User: The target is an ASPIC/UnbV domain-containing protein from Geodia barretti.

Target sequence: MGPVFVWMNGGGENHWVTLVLKGRMGVDGTGSNADAVGARVHLNAGGRTQVQEVRAGSSYLSMDSIALEFGIGTAVMVDEIEVRWPSGRIQVIEDVPADQVVAIEEPGS

Starting minibinder: QNSGRANFSPVYFENPAVGRMARRAQYLETRAEAERIIREMLREARGMSPRERRQMMTHVRAVRIRIPRRLARAARAAQ

Co-folded model of the target and the binder:
Amino acid sequence: MGPVFVWMNGGGENHWVTLVLKGRMGVDGTGSNADAVGARVHLNAGGRTQVQEVRAGSSYLSMDSIALEFGIGTAVMVDEIEVRWPSGRIQVIEDVPADQVVAIEEPGS
Amino acid sequence: QNSGRANFSPVYFENPAVGRMARRAQYLETRAEAERIIREMLREARGMSPRERRQMMTHVRAVRIRIPRRLARAARAAQ
């Protein structure tokens, strides 16, 4: 199942969000590695907290952007995303609308 | 200060109009701006397929929740 079909099929009664994390190494040569391998994400939506980690080689498409896919049920918005970057930096993002793919870039120093 | 910058960037939408509206909605600072954007989203949705329209309506509903929440946070932070 490819990312495109998940997004299209998940638009009905079950909402979703897909996150693509970009470490600062790919931006200015500092911080976390560009693909954010090792980042840990806590996502709060619909009264539930889900946790996923960016892992190298976890899919057939490891040479492409690594995306974290979250199903969030009937919620139309993610209330909070906490990214624990491999660099040790913690980033909080709030109020993210559902049914989209979003990029989250590690903040600069 | 520049705390109004978006913390995330929408990357992909089947219908580019949904993407444009989603990005514009990220930078709203007032209730009046939010109401204007919602009206534009609803207008754009009229010409969309049922699936695309549902996606746009998800964003409309999210904006309606997000804006009052952000304004309340900003008011508390200014105390």
């Amino acid at each position: 199942m490819g990312p495109v079909f998940v997004w299209m099929n998940g638009g009905g009664e079950n909402h979703w969000v897909t996150l693509v994390l970009k470490g600062r190494m790919g931006v200015d040569g500092t911080g976390s590695n560009a693909d954010a391998v090792g980042a840990r994400v806590h996502l709060n939506a619909g009264g539930r907290t889900q946790v996923q980690e960016v892992r190298a080689g976890s899919s057939y498409l490891s040479m492409d952007s690594i995306a974290l896919e979250f199903g969030i049920g009937t919620a139309v918005m993610v209330d909070e995303i906490e990214v624990r970057w491999p660099s040790g930096r913690i980033q909080v993002i709030e109020d993210v609308p559902a049914d989209q793919v979003v990029a989250i870039e590690e903040p600069g120093s | 200060q520049n705390s109004g910058r978006a913390n995330f960037s929408p990357v992909y939408f089947e219908n580019p109009a949904v993407g444009r509206m989603a990005r514009r909605a990220q930078y709203l600072e007032t209730r009046a701006e939010a109401e204007r954007i919602i009206r534009e989203m609803l207008r754009e949705a009229r010409g969309m397929s049922p699936r695309e329209r549902r996606q746009m309506m998800t964003h409309v509903r999210a904006v309606r929740i997000r804006i009052p929440r952000r304004l309340a946070r900003a008011a508390r932070a200014a105390q």

Every structure and effect described here is a computer prediction, not a measurement.

The binder's loop residue Ser9 forms a backbone hydrogen bond with target Ala103. Does S9G hurt predicted binding?

Model: Yes, it is predicted to hurt, so the starting design remains the parent sequence. The variant cannot be placed reliably on the target. Glycine can make the same backbone bond, but its flexibility may loosen the loop.

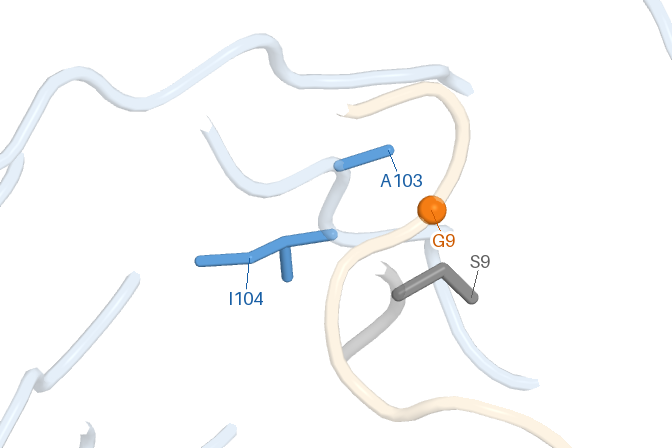
S9G laid onto the parent's pose, with the old side chain gray, the new residue orange, and target Ala103 and Ile104 blue. In every panel, a dashed line is a polar contact in that particular model; the text goes by what most predictions agree on, which may be fewer bonds.

User: Binder Phe8, in the first helix, rests against target Ile93, Val96, Pro97 and Val102. Is F8L favourable or unfavourable?

Model: Unfavourable in the prediction, and it is dropped. No dependable pose emerges. Leucine is also hydrophobic, but probably covers this nonpolar patch less fully than the broad ring.

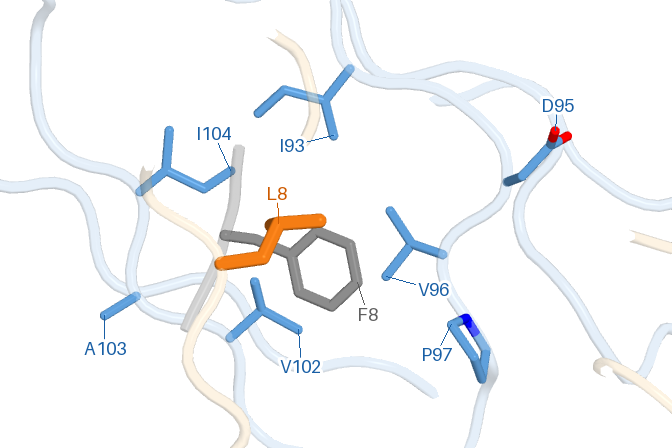
F8L beside target Ile93, Val96, Pro97 and Val102.

User: Binder Arg69, in the fourth helix, forms salt bridges with target Asp79 and Asp95. Does R69E strengthen binding?

Model: No, predicted binding gets much weaker, and Arg69 stays. The binder's placement becomes uncertain, plausibly because glutamate brings a negative charge to two negatively charged partners.

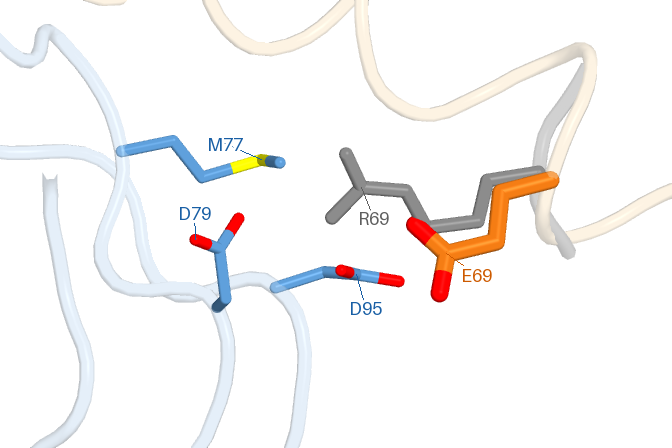
R69E laid onto the parent's pose, near target Met77, Asp79 and Asp95.

User: On the same helix, Arg66 lies against target Asp95. Does R66I hurt binding?

Model: No, it is predicted to help greatly, and this variant becomes the parent sequence. Ile66 touches target Met77 and Pro97 as well as Asp95, so a branched hydrophobic side chain seems to suit this spot. Elsewhere, binder Tyr12 gains packing and a backbone hydrogen bond with target Val101, while binder Gln55 and Thr58 lose their hydrogen bonds to target Asp99.

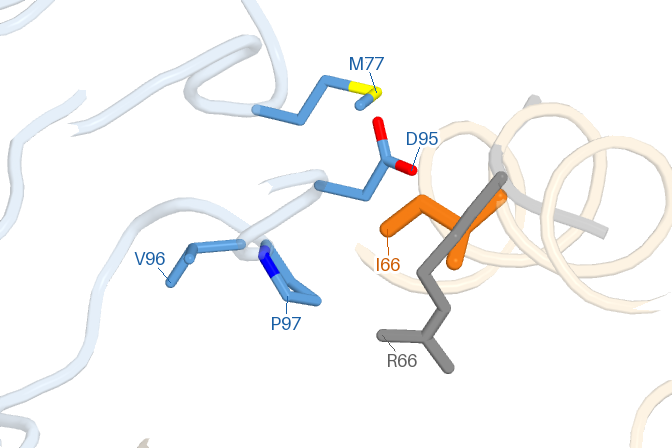
R66I among target Met77, Asp95, Val96 and Pro97.

User: Binder Ala62, a helical turn earlier, contacts target Val76 and Pro97. State whether A62G is favourable or unfavourable.

Model: Strongly unfavourable, as modelled, so Ala62 is retained. The variant has no trustworthy pose. Losing the methyl group probably removes close packing, and glycine may also destabilise the helix.

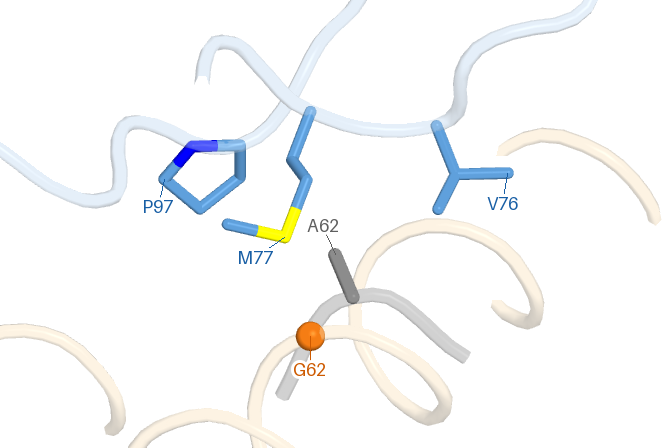
A62G laid onto the parent's pose, with target Val76, Met77 and Pro97.

User: Does R69L, replacing the arginine that bridges target Asp79 and Asp95, strengthen binding?

Model: No, computed binding is far weaker, and the parent sequence stands. The binder is not placed with any certainty. Leucine avoids charge repulsion but cannot pair with the aspartates, which suggests that the lost interactions matter in themselves.

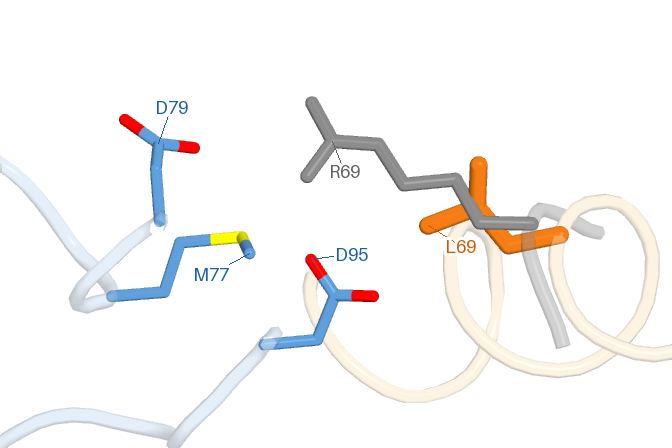
R69L laid onto the parent's pose, facing target Met77, Asp79 and Asp95.

User: Further along the fourth helix, Arg73 forms salt bridges with target Glu94 and Asp95. Does R73N hurt binding?

Model: Yes, it hurts predicted binding badly and is discarded. Asn73 makes no lasting contact with the target. Being short and neutral, it is presumably a poor partner for the acidic pair.

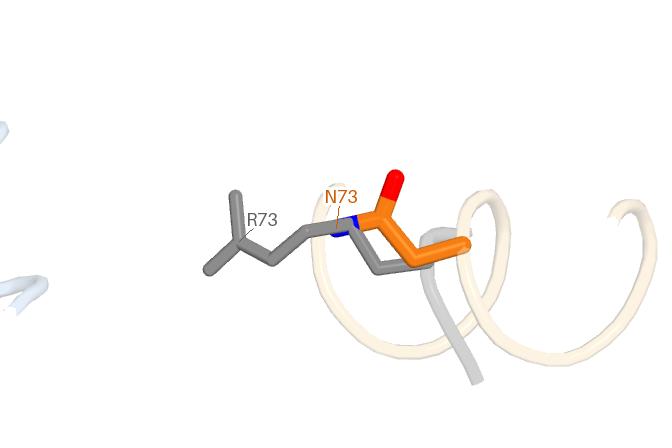
R73N with the parent binder laid onto the new pose and no target residue near enough to draw.

User: Is R73L, which replaces that same partner of target Glu94 and Asp95, favourable or unfavourable?

Model: Very unfavourable in the prediction, so Arg73 stays. Leu73 finds no stable partner. Binder Tyr12 lets go of target Val101, and binder Gln55 and Thr58 bond to target Asp99 again, as in the starting design. Leucine suits helices, so the missing salt bridges are the likelier cause.

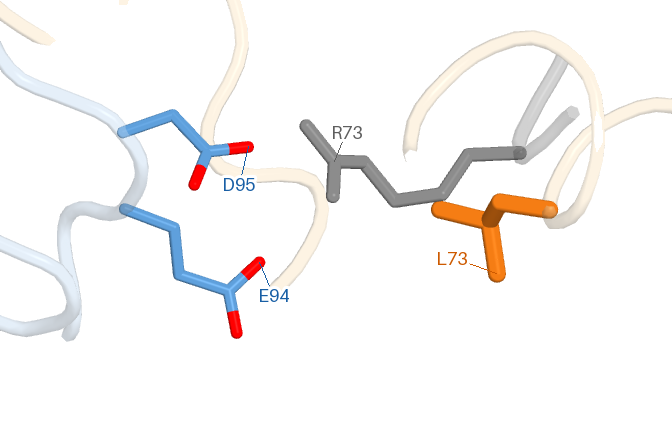
R73L near target Glu94 and Asp95.

User: Phe13, in the binder's strand, leans on target Gln100. Does F13L strengthen binding?

Model: No, binding is expected to be much weaker, and the mutation is left out. Leu13 still touches Gln100, but binder Tyr12 loses its backbone bond to target Val101, while binder Gln55 regains its bond to target Asp99. The ring may help hold the strand in position.

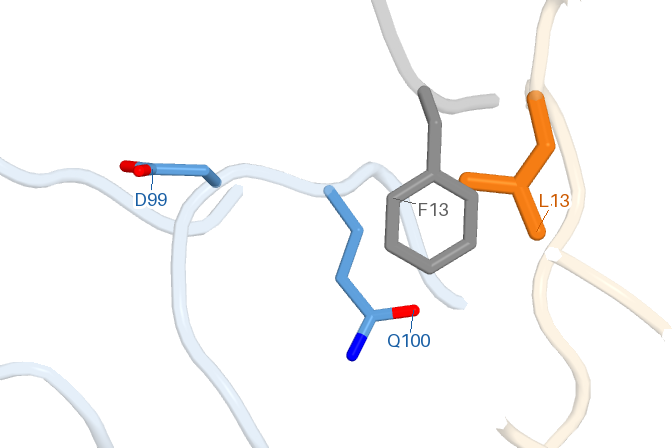
F13L beside target Asp99 and Gln100.

User: Does R73Y hurt binding, given that binder Arg73 pairs with target Glu94 and Asp95?

Model: Yes, the predicted loss is large, and the parent sequence is unchanged. Tyr73 has no persistent target contact, and the backbone bond from binder Tyr12 again gives way as the bonds to target Asp99 return. Bulk apparently cannot replace arginine's charge.

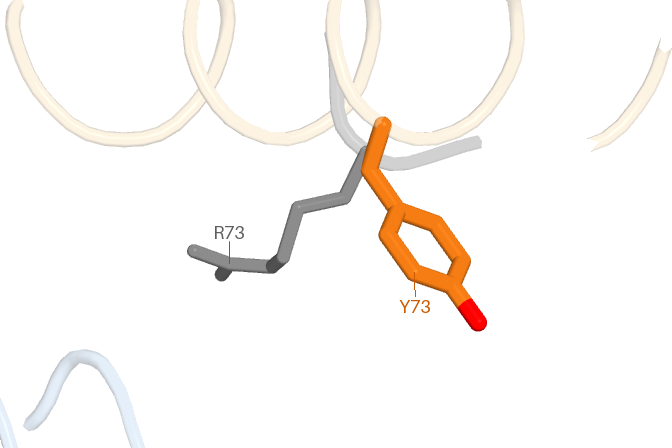
R73Y with the parent binder laid onto the new pose and no target residue within drawing distance.

User: State whether R69H, at the binder's salt bridges to target Asp79 and Asp95, is favourable or unfavourable.

Model: Strongly unfavourable, as computed, and it is not kept. There is no reliable pose to inspect. Histidine is shorter than arginine and mostly uncharged at neutral pH, so it probably cannot hold both aspartates.

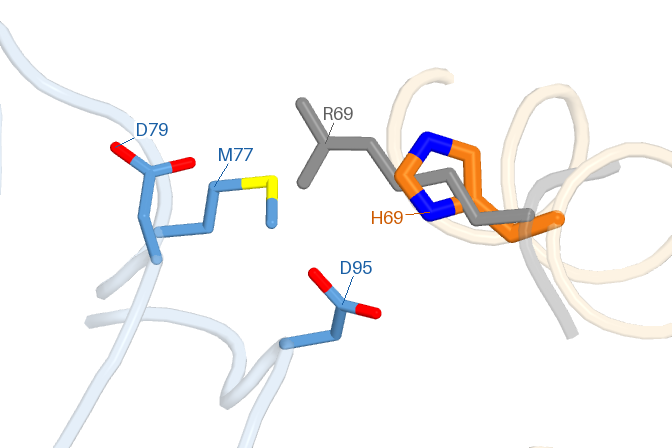
R69H laid onto the parent's pose, beside target Met77, Asp79 and Asp95.

User: Binder Ser9 bonds to the backbone of target Ala103, and binder Ile66 touches target Met77, Asp95 and Pro97. Do S9E and I66M together strengthen binding?

Model: No, modelled binding gets far weaker, and neither is carried forward. Both new residues keep those contacts, but binder Tyr12 leaves target Val101 and the bonds to target Asp99 reappear. The contacts at the mutated sites do not explain the loss, and neither mutation can be singled out.

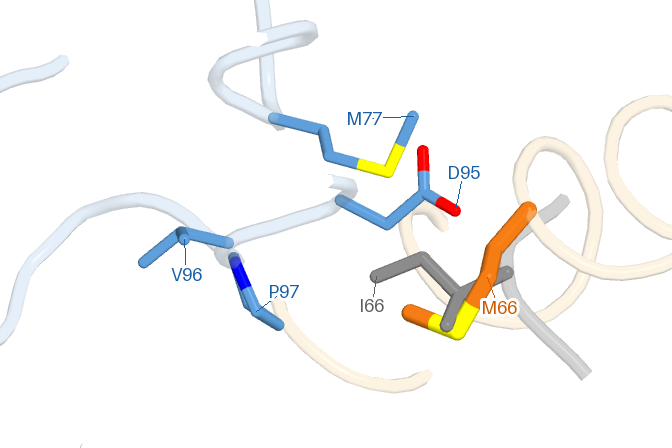
I66M among target Met77, Asp95, Val96 and Pro97.

User: Arg51 and Arg54, early in the binder's fourth helix, have no consistent target contacts. Does combining R51K and R54H hurt binding?

Model: Yes, the pair is predicted to hurt, so both arginines stay. Lys51 remains out of contact, while His54 now rests against target Glu13. These contacts offer no clear reason for the decline.

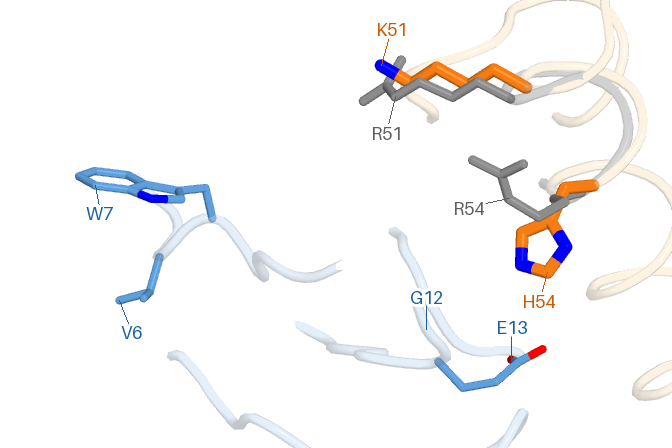
R54H and R51K with target Val6, Trp7, Gly12 and Glu13.

User: Binder Phe8 currently covers target Ile93, Val96 and Val102, and binder Arg73 pairs with target Glu94 and Asp95. Is F8M plus R73M favourable or unfavourable?

Model: Highly unfavourable in the prediction, and both are dropped. The pose shifts, Met8 touches only Ile93, and Met73 holds no target residue. The binder's strand also loses Val11's contact with target Val102 and Tyr12's bond to target Val101. Reduced packing and lost charge could both contribute.

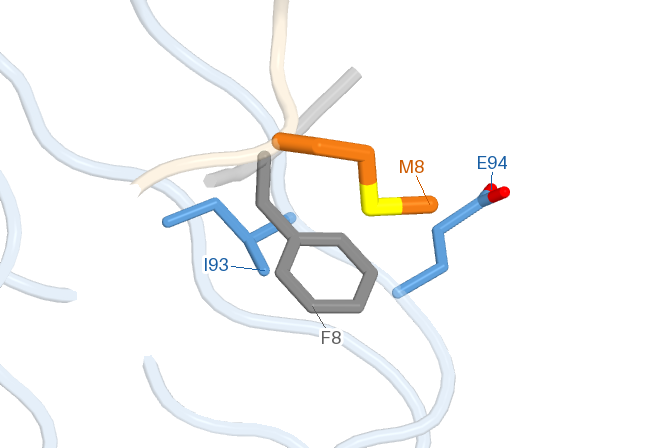
F8M with the parent binder laid onto the new pose, near target Ile93 and Glu94.

User: Does R69K strengthen binding, where the binder's arginine engages target Asp79 and Asp95?

Model: No, predicted binding is much weaker, and Arg69 remains. Lys69 keeps both salt bridges, although binder Tyr12 parts from target Val101 and the bonds to target Asp99 return. Charge alone therefore seems insufficient. Arginine's flat, multiply hydrogen-bonding tip may supply a geometry that glutamate, leucine, histidine and lysine all lack.

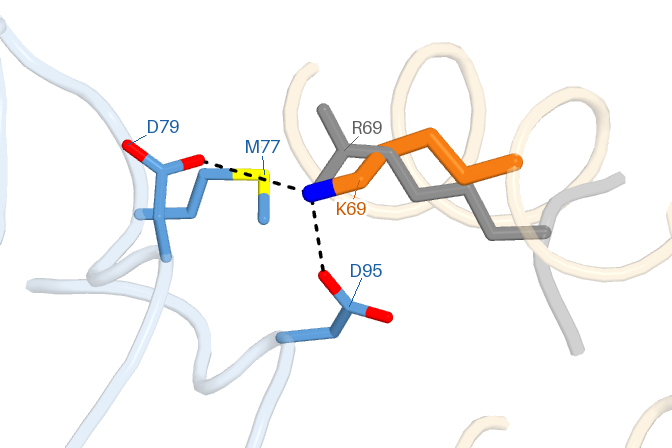
R69K facing target Met77, Asp79 and Asp95.

User: Pro10, in the loop before the binder's strand, only grazes target Gln100, Val101 and Val102. Does P10N hurt binding?

Model: No, it helps predicted binding and joins R66I in the parent sequence. The pose shifts, and Asn10 lies against target Glu105, forming a backbone hydrogen bond with it. Binder Tyr12 now bonds to target Ala103 in place of binder Ser9. Binder Val11 reaches target Ile93 and binder Phe13 reaches target Pro97, while binder Phe8 leaves target Val96 and Val102. Proline has a constrained backbone with no amide hydrogen, so replacing it may let the strands pair in a new register.

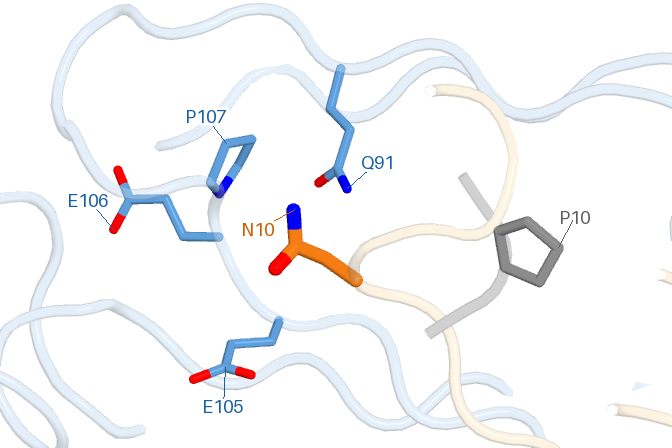
P10N with the parent binder laid onto the new pose, near target Gln91, Glu105, Glu106 and Pro107.

User: In the binder's fourth helix, His59 now touches target Pro97, while Arg61 touches target Val76 and forms a salt bridge with target Glu13. State whether H59F with R61D is favourable or unfavourable.

Model: Favourable, as modelled, and both enter the parent sequence. Phe59 stays on Pro97, and Asp61 stays on Val76 without the salt bridge. Binder Asn15 gains a hydrogen bond to target Gln100, binder Ala62 meets target Val76, and binder Thr58 trades target Ala98 for His15. Phenylalanine may suit the nonpolar proline ring better, but the effects of the two mutations cannot be separated.

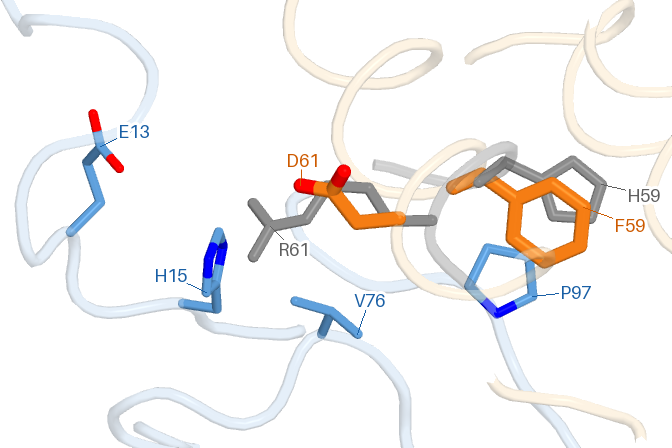
R61D and H59F with target Glu13, His15, Val76 and Pro97.

User: On that helix, Thr58 sits against target His15, Val76 and Asp99, and hydrogen-bonds to Asp99. Does T58W strengthen binding?

Model: No, computed binding gets weaker, so Thr58 stays. Trp58 touches target Glu13, His15 and Val76 but loses Asp99. Also gone are binder Asn7's bond to target Glu94, binder Asp61's contact with target Val76, and binder Arg73's salt bridge to target Asp95. The large ring may cost a useful hydrogen bond and nudge the wider interface.

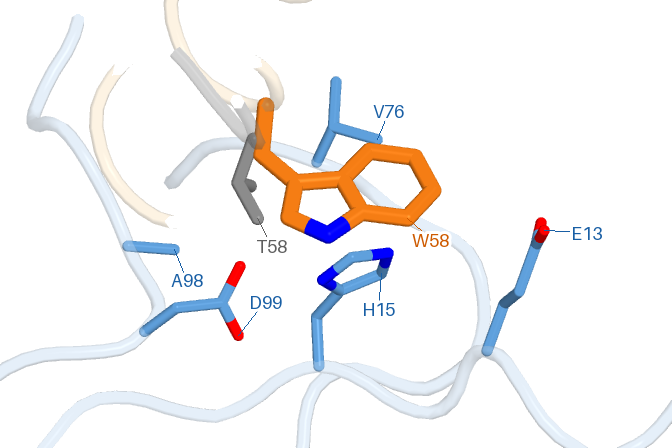
T58W among target Glu13, His15, Val76, Ala98 and Asp99.

User: Which design comes out best, and what does this target want from a binder?

Model: The best carries P10N, H59F, R61D and R66I. It is predicted to bind far better than the starting design, with a confidently modelled interface.

Final sequence: QNSGRANFSNVYFENPAVGRMARRAQYLETRAEAERIIREMLREARGMSPRERRQMMTFVDAVRIIIPRRLARAARAAQ

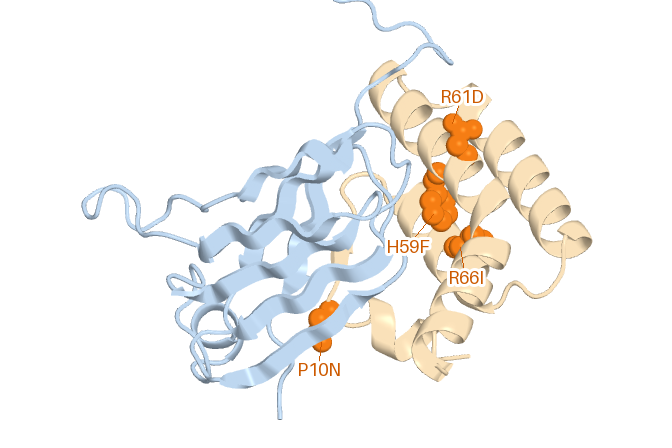
The final complex, with the target pale blue, the binder pale orange, and side chains that differ from the start as orange spheres.

The predictions favour a binder that engages the target with both a strand and a helix. Along the strand and its flanking loops, binder Asn10, Tyr12 and Glu14 pair their backbones with target Glu105, Ala103 and Val101, respectively. Asparagine is preferred to proline at position 10, and phenylalanine to leucine at 8 and 13, although those two comparisons precede the change in pose.

On the helix, the predictions favour nonpolar packing against target Val76, Met77 and Pro97, supplied by binder Ile66, Ala62 and Phe59, with Phe59 supported only in combination with Asp61. A small hydrogen-bonding threonine at 58 suits target Asp99. Further along, arginines meet the acidic patch: in the final pose, binder Arg69 pairs with target Asp79, and binder Arg70 and Arg73 with target Asp95.

The predictions argue against glycine at binder positions 9 and 62, tryptophan at 58, uncharged residues at 73, and replacing Arg69, even with lysine.